A binder for macrocin O-methyltransferase from Pithoviruses faces a mixed chemical problem. The site sets greasy aromatic rings among acidic and basic side chains, mostly on loops with exposed backbone groups, so a partner must cover nonpolar surface without stranding polar atoms. Nothing here rests on a binding measurement: structures and outcomes alike are computed.

The target, possibly one domain of the protein: MQDLRDRYLTLLRDSISDACFKIKIVDGEKVYPEEIAQGKIWPSEAVSMIGLARLNNIRELLEIVFREKVEGDFLEAGVWRGGACIFAKGIIDTYQEERKVIVADSFQGLPPPDPKYVHDAGARWHTFEALAVSEEQVKDNFQKFSLLDNQVIFLKGFFSDTLFSPSLPFEKLSILRLDGDMYSSTIQTLEALYDKVSLGGFIIVDDYLSCPGCARAVDDFRKIRDITEPIIKVDWTGVYWRKLGA

The starting design, a 72-residue minibinder: MSEELRKEFEEKLKDLKELHKKLLGDEEPDSNLAYFLYRFVNAALAGNREAMEAFYRRARLQIKRVYRKKRR

This is the structural model for those sequences.
């Protein structure tokens, strides 16, 4: 069971990131497998661009959550083609865990900057069509891996509209994964959902080291909430911390 | 941003401009290229050399992708 599980999850990880083969041609250009593994290549067909270290981080943290029986579901805010959520779903299935994967995205790209979030002033995130992946496309991506079922919940809309609802489709989170880039998306998600993260659960921030707006939102939130748990580096851009206090 | 990182940023930006002009002339960057350039700048402002290099690589590949699609 453990050996077969490990082989399946390795294959799933490599398949969603297009890292199964040593020689790759991406848009007519030869790329080295190391570049794909490090999450440095924008893929044509792959459903995840985050690389193996950040995908392995999702697995490692979920395995801790399962072993330590931390209550709650997996949520990613900002999902692109859905690859990280698909991987989380595969992990949950192979451990036979009764947890939901919450796929939270506008499915329209990022919102325009809101003047009340001064750290987003002049931001151009909403102009990039590359970030707009429809809900139907993400569902199709789950289905390609036979991972679309009733444990996968789509939460469609901008975070200011969806995450503050009194009727959210979950009660607690064991992992909150933030991939929204902007100050506003990041701070709104933390304000809405941090208190739903169980003690012993994890907050993952995909863009902390590469997006100043995102990093500032995390730092502001941590300061206001007196969060002192250490931020742990995953790779060149991603970090996480474990919630140990209320 | 360090003086060394700033020089690296400027050299990579110059390379991207020259490649774009060579292959695509005065065309506006497509949406993907615009996004990669935006992230390239943000990574430099964050002082993150590795992120800056990643988005530089993505931008460079995108210029070639657009060029190849136009020749099909």
């Amino acid at each position: 069971m453990q050996d077969l599980r490990d082989r399946y999850l390795t294959l799933l990880r490599d398949s969603i990131s297009d890292a199964c083969f040593k020689i790759k041609i991406v848009d007519g250009e030869k790329v080295y497998p190391e570049e794909i593994a490090q999450g440095k290549i924008w893929p044509s067909e792959a459903v995840s661009m985050i690389g193996l270290a950040r995908l392995n981080n999702i697995r490692e943290l979920l395995e801790i959550v399962f072993r330590e029986k931390v209550e709650g579901d997996f949520l990613e805010a900002g999902v692109w083609r859905g690859g990280a959520c698909i991987f989380a779903k595969g992990i949950i299935d192979t451990y036979q865990e009764e947890r939901k994967v919450i796929v939270a995205d506008s499915f329209q790209g990022l919102p325009p900057p809101d003047p009340k979030y001064v750290h987003d002033a002049g931001a151009r995130w909403h102009t990039f069509e590359a970030l707009a992946v429809s809900e139907e496309q993400v569902k199709d991506n789950f289905q390609k891996f036979s991972l679309l079922d009733n444990q996968v919940i789509f939460l469609k809309g901008f975070f200011s509209d969806t995450l503050f609802s009194p009727s959210l489709p979950f009660e607690k989170l064991s992992i909150l994964r933030l991939d929204g880039d902007m100050y506003s998306s990041t701070i709104q998600t933390l304000e809405a959902l941090y208190d739903k993260v169980s003690l012993g659960g994890f907050i993952i921030v995909d863009d902390y080291l590469s997006c100043p707006g995102c990093a500032r939102a995390v730092d502001d939130f941590r300061k206001i909430r007196d969060i002192t748990e250490p931020i742990i580096k995953v790779d060149w851009t991603g970090v996480y911390w474990r919630k140990l206090g209320a | 941003m360090s003086e060394e990182l700033r020089k690296e940023f400027e050299e990579k930006l110059k390379d991207l401009k020259e490649l774009h002009k060579k292959l695509l002339g005065d065309e506006e960057p497509d949406s993907n290229l615009a996004y990669f350039l935006y992230r390239f700048v943000n990574a430099a402002l964050a002082g993150n050399r590795e992120a800056m290099e990643a988005f530089y690589r993505r931008a460079r590949l995108q210029i070639k992708r657009v060029y190849r699609k136009k020749r099909r």

The binder meets the site mainly with its second and third helices. Each trial makes replacements in the incumbent, the best design so far, and is judged against it.

## Trial 1: Positions 36 and 50

Phe36Tyr + Glu50Arg alters both helices. The binder's Phe36 rests on the target's Trp42, while Glu50 lies against the target's Trp236 and forms a salt bridge with its Lys40. The variant scores far below the incumbent, with no reliable pose. Arginine facing lysine would turn attraction into repulsion, though the added hydroxyl at 36 may also contribute.

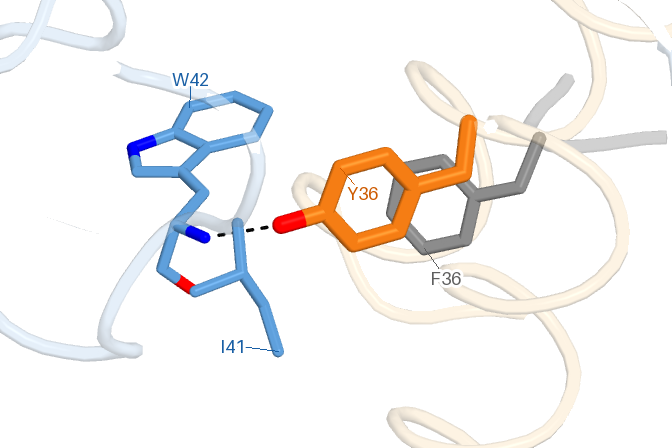
Phe36Tyr beside the target's Ile41 and Trp42, with the old side chain gray, the new one orange and target residues blue. In every panel, a dashed line is a polar contact in that particular model; the text follows the consensus of the predictions, so the two can differ.

## Trial 2: Position 36

Phe36Met exchanges the ring that rests on the target's Trp42 for a flexible thioether. Predicted binding is essentially unchanged, and the incumbent stays. Methionine only grazes Trp42, while the binder's Ala46 and Arg57 pick up contacts with the target's Ser210 and Ile41, respectively. A ring seems dispensable here.

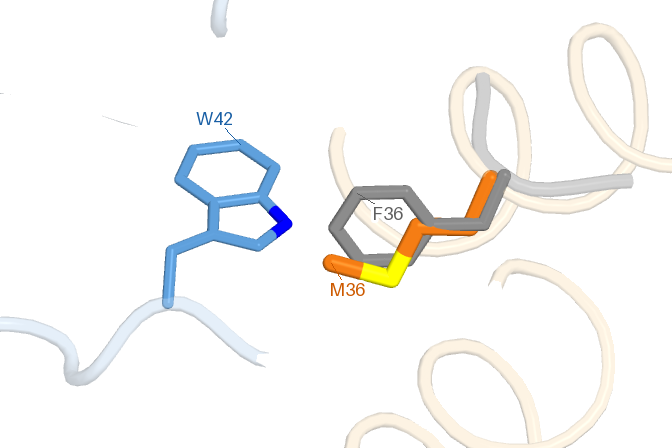
Phe36Met with the target's Trp42.

## Trial 3: Positions 50 and 68

Glu50Lys + Arg68Pro replaces the acid paired with the target's Lys40 and an arginine that hydrogen-bonds to the backbone of the target's Asp27. Predicted binding is sharply reduced, and the model cannot place the binder with confidence. Either replacement could be responsible: lysine brings like charges together, and proline lacks the amide hydrogen that a helix needs.

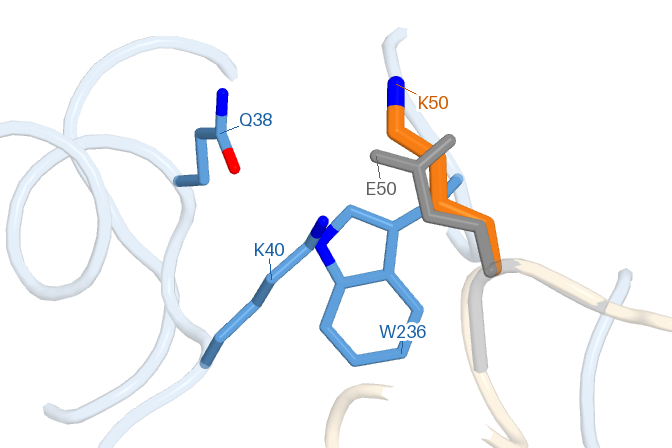
Glu50Lys, laid onto the earlier design's pose, with the target's Gln38, Lys40 and Trp236.

## Trial 4: Position 61

In Leu61His, the outgoing leucine lies against the target's Glu29. This variant scores below the incumbent. Histidine finds no lasting contact, and despite new contacts elsewhere, the binder's Lys64 loses its salt bridge to Glu29 and its Asn48 and Arg57 each lose a hydrogen bond to target backbone. Leucine probably seats the helix better than a flat, polar ring does.

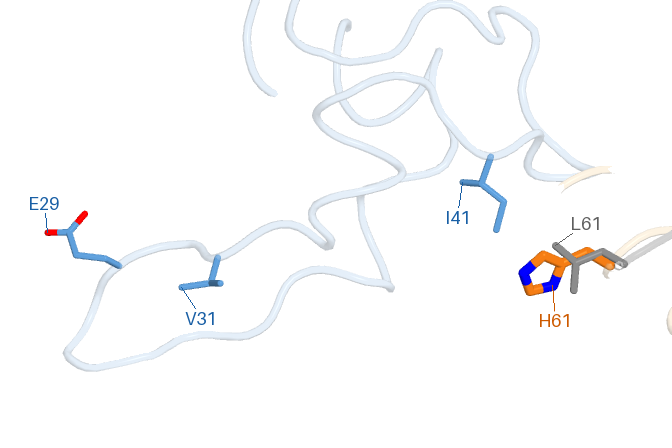
Leu61His near the target's Glu29, Val31 and Ile41.

## Trial 5: Positions 50 and 57

Glu50Arg + Arg57Ala changes two charged residues. Glu50 pairs with the target's Lys40; Arg57 pairs with the target's Glu35 and hydrogen-bonds to the backbone of its Lys30. The score falls far below the incumbent's, and no dependable pose emerges. All three variants with a positive residue at 50 have now fared this way, which suggests charge repulsion, although each carries a second replacement.

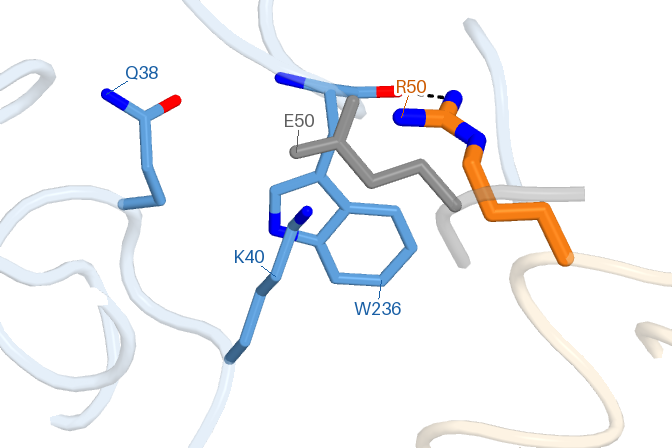
Glu50Arg with the target's Gln38, Lys40 and Trp236.

## Trial 6: Position 35

Tyr35Glu puts an acid in place of a ring that nestles among the target's Trp42, Trp125, Phe128 and Leu131. Predicted binding is greatly reduced, leaving the pose uncertain. This single replacement suffices, probably because it gives up broad nonpolar contact and asks a charge to shed its water in greasy surroundings.

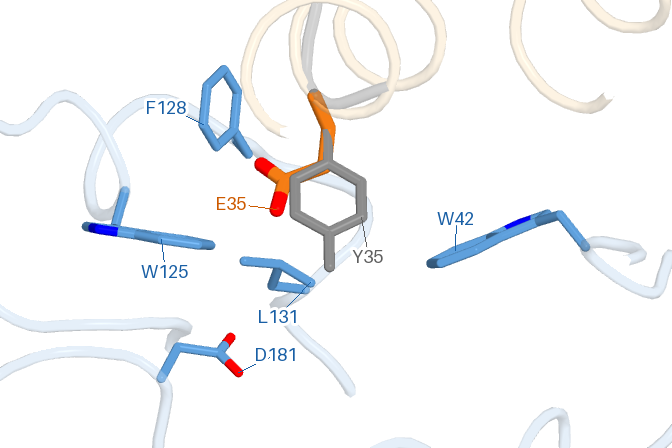
Tyr35Glu, laid onto the earlier design's pose, among the target's Trp42, Trp125, Phe128, Leu131 and Asp181.

## Trial 7: Positions 38, 42 and 68

Next comes Tyr38Trp + Asn42Gly + Arg68His. On the target, the binder's Tyr38 touches Trp125 and Phe128, its Asn42 touches Pro212, and its Arg68 holds Asp27. Predicted binding is improved, and all three replacements enter the new incumbent.

The new tryptophan spans the target's Trp125 and Asp181, glycine just brushes its Ser210 and Pro212, and histidine preserves the Asp27 contacts. A larger ring with a smaller neighbor one turn away may let the helix settle more snugly, but the credit cannot be divided.

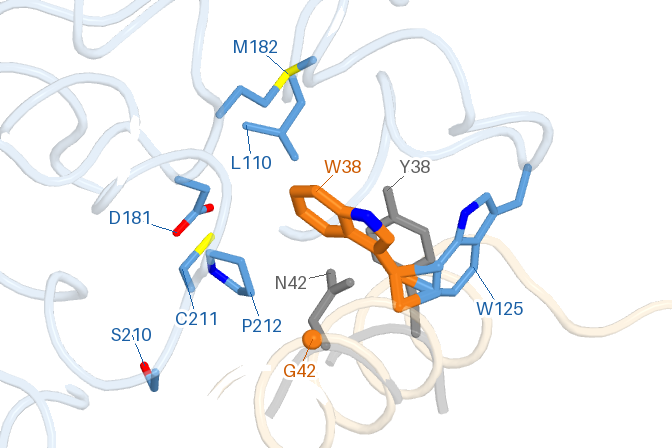
Tyr38Trp + Asn42Gly with the target's Leu110, Trp125, Asp181, Met182, Ser210, Cys211 and Pro212.

## Trial 8: Positions 31, 34 and 58

Ser31Asn + Ala34Leu + Arg58Ala involves a serine touching the target's Glu129, an alanine with no stable partner, and an arginine that lies on the target's Trp42 and hydrogen-bonds to the backbone of its Gly39 and Lys40. The result scores below the incumbent. Asparagine bonds to the backbone of the target's Thr127 and leucine skims its Phe128, but Ala58 reaches nothing. Losing the long side chain at 58 is a plausible cost, though it is not isolated.

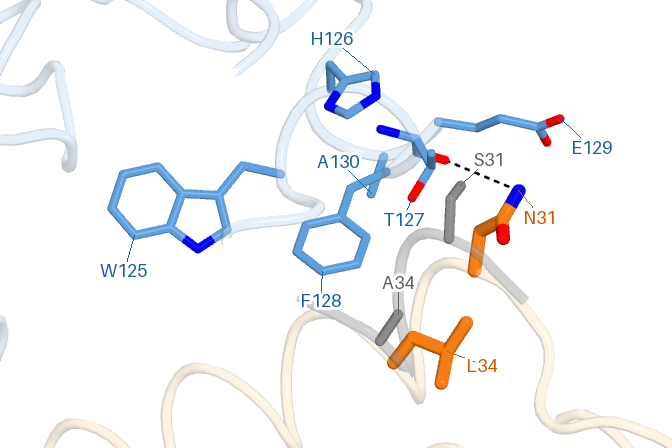
Ser31Asn + Ala34Leu beside the target's Trp125 through Ala130.

## Trial 9: Positions 38, 51 and 68

Trp38Tyr + Ala51Ser + His68Arg restores two starting residues and adds a hydroxyl. On the target, the binder's Trp38 contacts Trp125 and Asp181, Ala51 contacts Ser210 and Trp236, and His68 contacts Asp27. Predicted binding drops steeply, and no trustworthy pose is found. Tyr38 and Arg68 both belong to the starting interface, so suspicion falls on serine, or on tyrosine combined with the binder's Gly42.

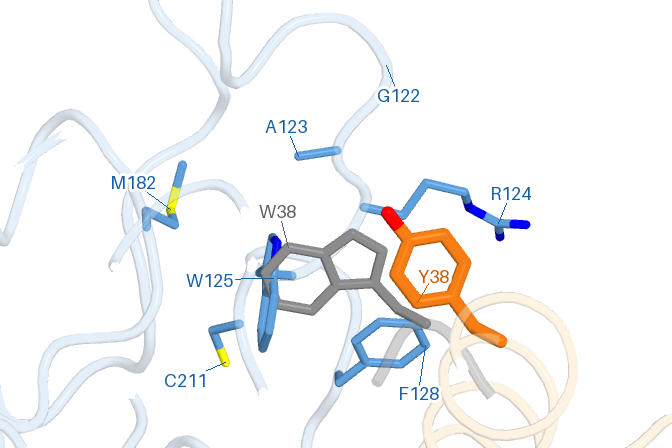
Trp38Tyr with the target's Gly122 through Trp125, Phe128, Met182 and Cys211.

## Trial 10: Position 36

Phe36Met is tried in the present incumbent, where phenylalanine still leans on the target's Trp42. It scores above the incumbent and is carried forward. Methionine now sits firmly against Trp42, perhaps because its flexible chain suits an interface adjusted by trial 7. A replacement that is neutral in one background can help in another.

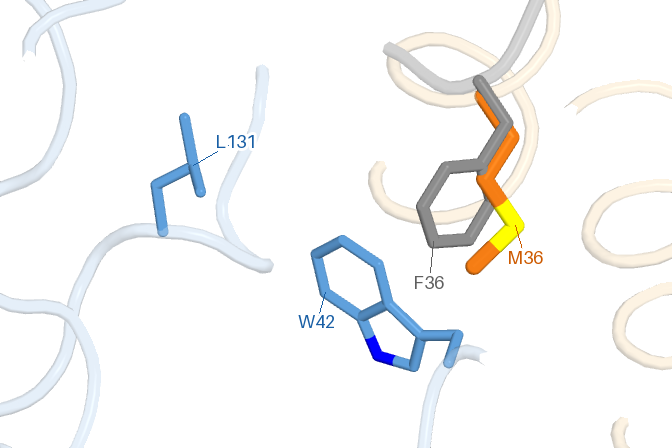
Phe36Met beside the target's Trp42 and Leu131.

## Trial 11: Positions 35 and 46

Tyr35Ile + Ala46Met removes a tyrosine that now contacts the target's Trp42 and Leu131 and hydrogen-bonds to its Asp181, along with an alanine on the target's Pro212. Predicted binding is heavily reduced. Methionine spreads over the target's Leu209, Ser210, Pro212 and Ala215, but isoleucine retains only Leu131. Together with trial 6, this suggests that position 35 needs tyrosine's reach, though crowding at 46 cannot be excluded.

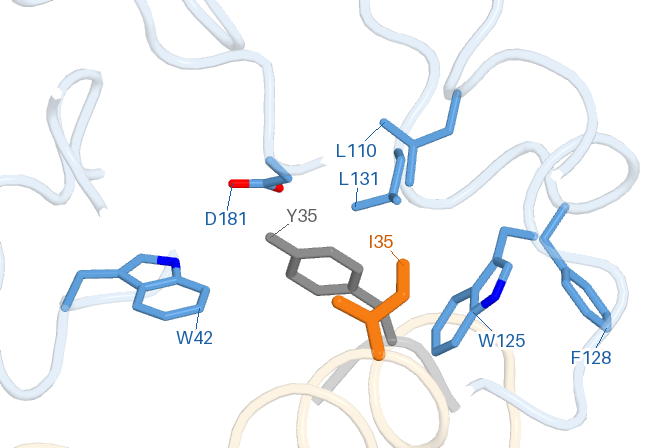
Tyr35Ile among the target's Trp42, Leu110, Trp125, Phe128, Leu131 and Asp181.

## Trial 12: Positions 43 and 45

Ala43Val + Leu45Ile changes residues that only skim the target's Ser210 and Pro212, respectively. The pair scores below the incumbent. Valine remains marginal and isoleucine has no steady partner; some contacts appear elsewhere, but the binder's Tyr35 and Trp38 both let go of the target's Asp181. Beta-branched side chains fit helices poorly and may shift this one.

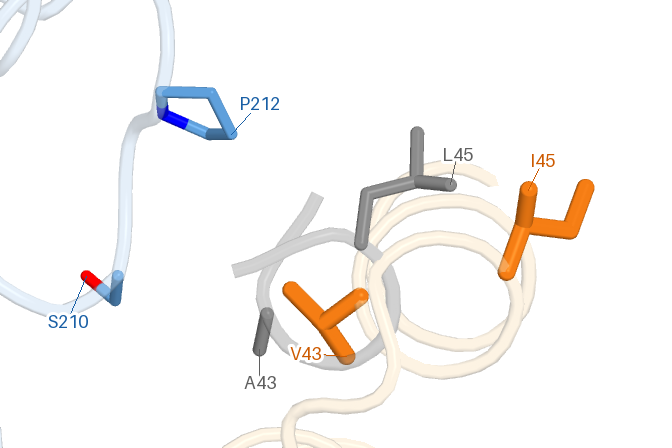
Ala43Val + Leu45Ile near the target's Ser210 and Pro212.

## Trial 13: Positions 45 and 58

In Leu45Glu + Arg58Met, the leucine scarcely meets the target's Pro212, while the arginine lies along the target's Lys40, Ile41 and Trp42 and donates hydrogen bonds to its Gly39 and Lys40 backbone. Predicted binding is improved, so both replacements are kept.

Methionine maintains the packing without those hydrogen bonds, and glutamate stays peripheral. Since alanine at 58 made no contact, length may matter more there than charge. Glutamate may also suit the interface edge better than leucine; the effects are not separated.

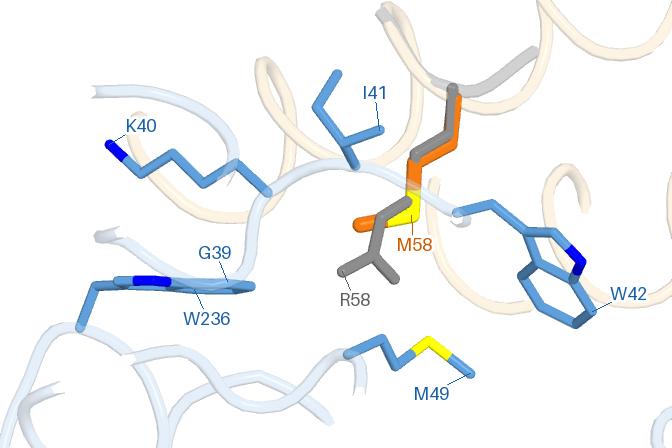
Arg58Met with the target's Gly39, Lys40, Ile41, Trp42, Met49 and Trp236.

## Trial 14: Position 31

Ser31Gly deletes a small side chain that touches the target's Glu129. The score is about level with the incumbent's, and serine stays. Glycine makes only glancing contact with the target's Phe128 and Ala130, so the serine contact appears to be worth little.

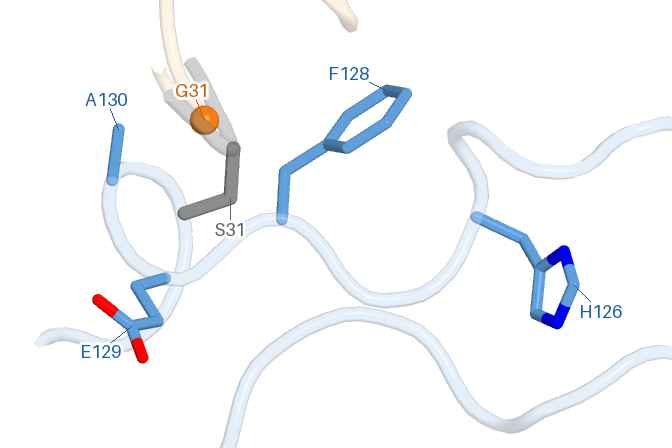
Ser31Gly beside the target's His126, Phe128, Glu129 and Ala130.

## Trial 15: Positions 36, 45 and 68

Met36Tyr + Glu45Tyr + His68Tyr introduces three tyrosines. Methionine sits on the target's Trp42, glutamate grazes its Pro212, and histidine rests on its Asp27. This combination scores far below the incumbent. Each tyrosine keeps its predecessor's partner, but the binder's Asn32 and Arg65 lose the target's Trp42, and Tyr35 no longer packs against its Asp181. The added bulk may displace neighbors, with no single ring clearly responsible.

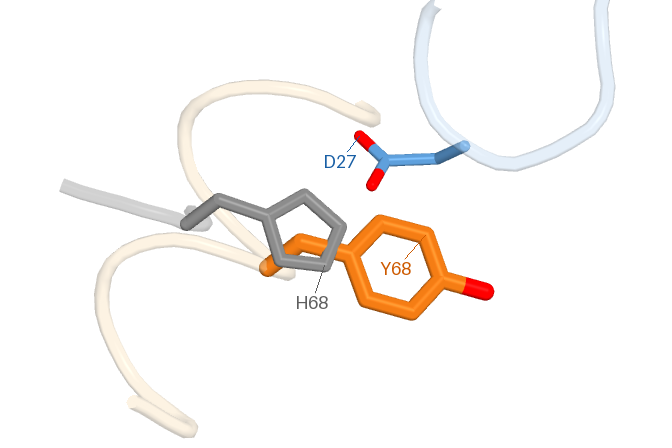
His68Tyr with the target's Asp27.

## Trial 16: Positions 32 and 39

Asn32Phe + Arg39His replaces an asparagine on the target's Trp42 and an arginine that pairs with the target's Asp181, hydrogen-bonds to its Ser210 and touches its Cys211. Predicted binding is reduced. Phenylalanine adds contact with the target's Ala130, but histidine keeps only Cys211, and the binder's Met58 slips off Trp42. Shorter and mostly neutral, histidine probably cannot do arginine's polar work, though phenylalanine may share the cost.

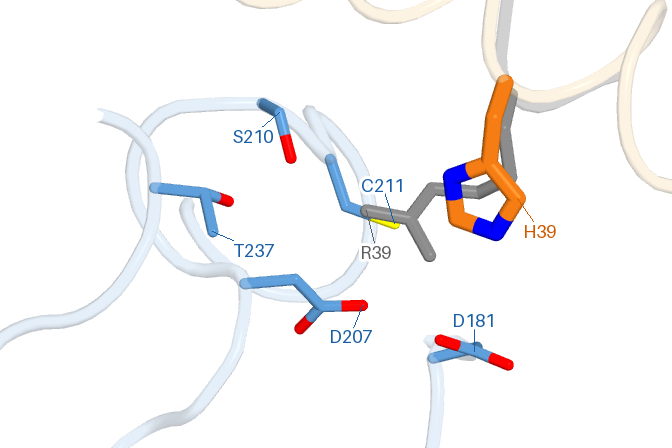
Arg39His among the target's Asp181, Asp207, Ser210, Cys211 and Thr237.

## Trial 17: Positions 36 and 51

Met36Phe + Ala51Ser alters the methionine on the target's Trp42 and the alanine against its Ser210 and Trp236. The variant lands far below the incumbent in score. Both new residues keep those partners, yet the binder's Asn48 loses its hydrogen bond to the Trp236 backbone and Met58 loses Trp42. Phenylalanine undoes the gain of trial 10, and serine, also present in trial 9, may be too polar for this close contact.

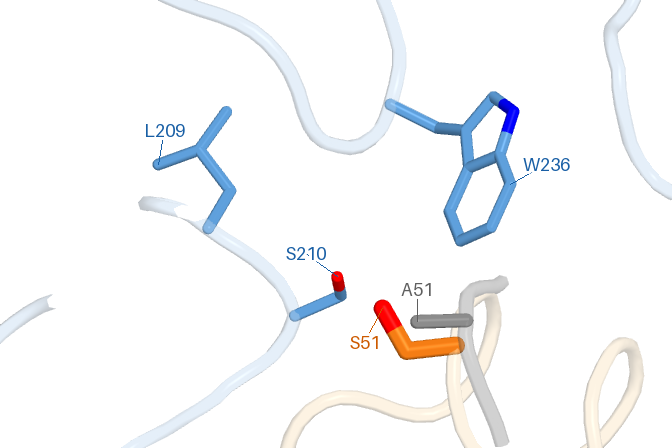
Ala51Ser with the target's Leu209, Ser210 and Trp236.

## Trial 18: Positions 38 and 42

Trp38Tyr + Gly42Glu changes a tryptophan now touching the target's Ala123 and Asp181 and a glycine that brushes its Ser210 and Pro212. Predicted binding is strongly reduced. Tyrosine moves to the target's Arg124, Trp125 and Phe128, and glutamate presses on Pro212. The binder's Tyr35 and Arg39 gain the target's Trp125 but lose their bonds to Asp181, an exchange that probably explains the drop, whichever replacement drives it.

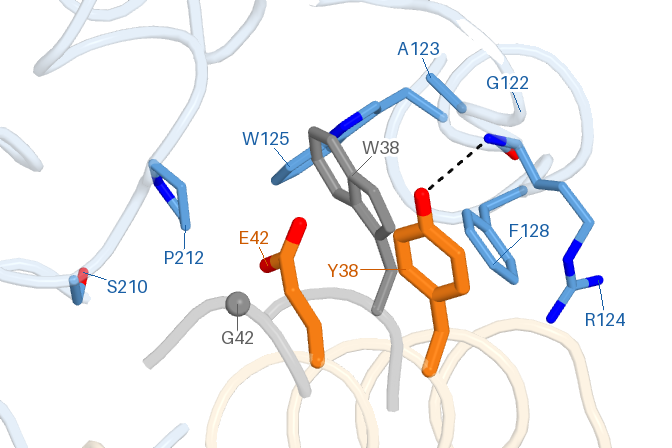
Trp38Tyr + Gly42Glu with the target's Gly122 through Trp125, Phe128, Ser210 and Pro212.

## What the target wants

The best design is the incumbent from trial 13, carrying Phe36Met + Tyr38Trp + Asn42Gly + Leu45Glu + Arg58Met + Arg68His. It scores far above the start, with a confidently predicted interface.

Its sequence: MSEELRKEFEEKLKDLKELHKKLLGDEEPDSNLAYMLWRFVGAAEAGNREAMEAFYRMARLQIKRVYHKKRR

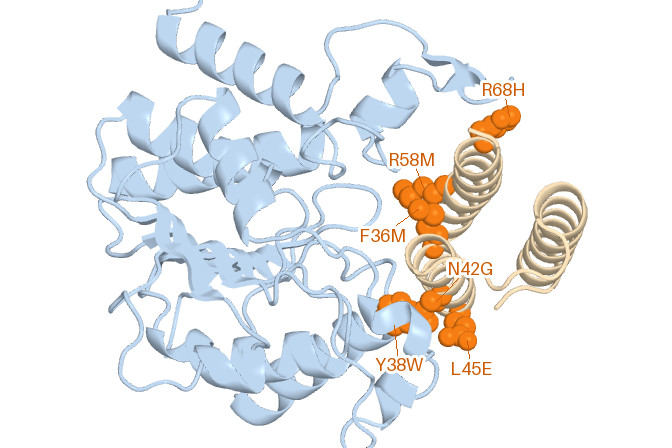
The final complex, with the target pale blue, the binder pale orange and side chains that differ from the start as orange spheres.

On the binder's second helix, the predictions favor Tyr35, Trp38 and Arg39 converging on the target's Asp181. Tyrosine supplies nonpolar contact and a hydrogen bond, tryptophan a broad ring, and arginine a salt bridge, with glycine leaving room at binder position 42. Flexible methionines at 36 and 58 cover the target's Trp42.

On the third helix, they favor an acid at 50 facing the target's Lys40, a small nonpolar residue at 51 against its Trp236, and leucine at 61 beside its Glu29. The binder's Arg57, Arg60 and Lys64 all pair with that glutamate, while its loop residue Asn48 bonds to the backbone of the target's Leu209 and Trp236.

The clearest things to avoid, each tested alone, are glutamate at binder position 35 and histidine at 61. Combined replacements also argue, less certainly, against positive charge at 50, serine at 51, tyrosine at 36, shorter side chains at 39 and 58, and beta branching at 43 and 45.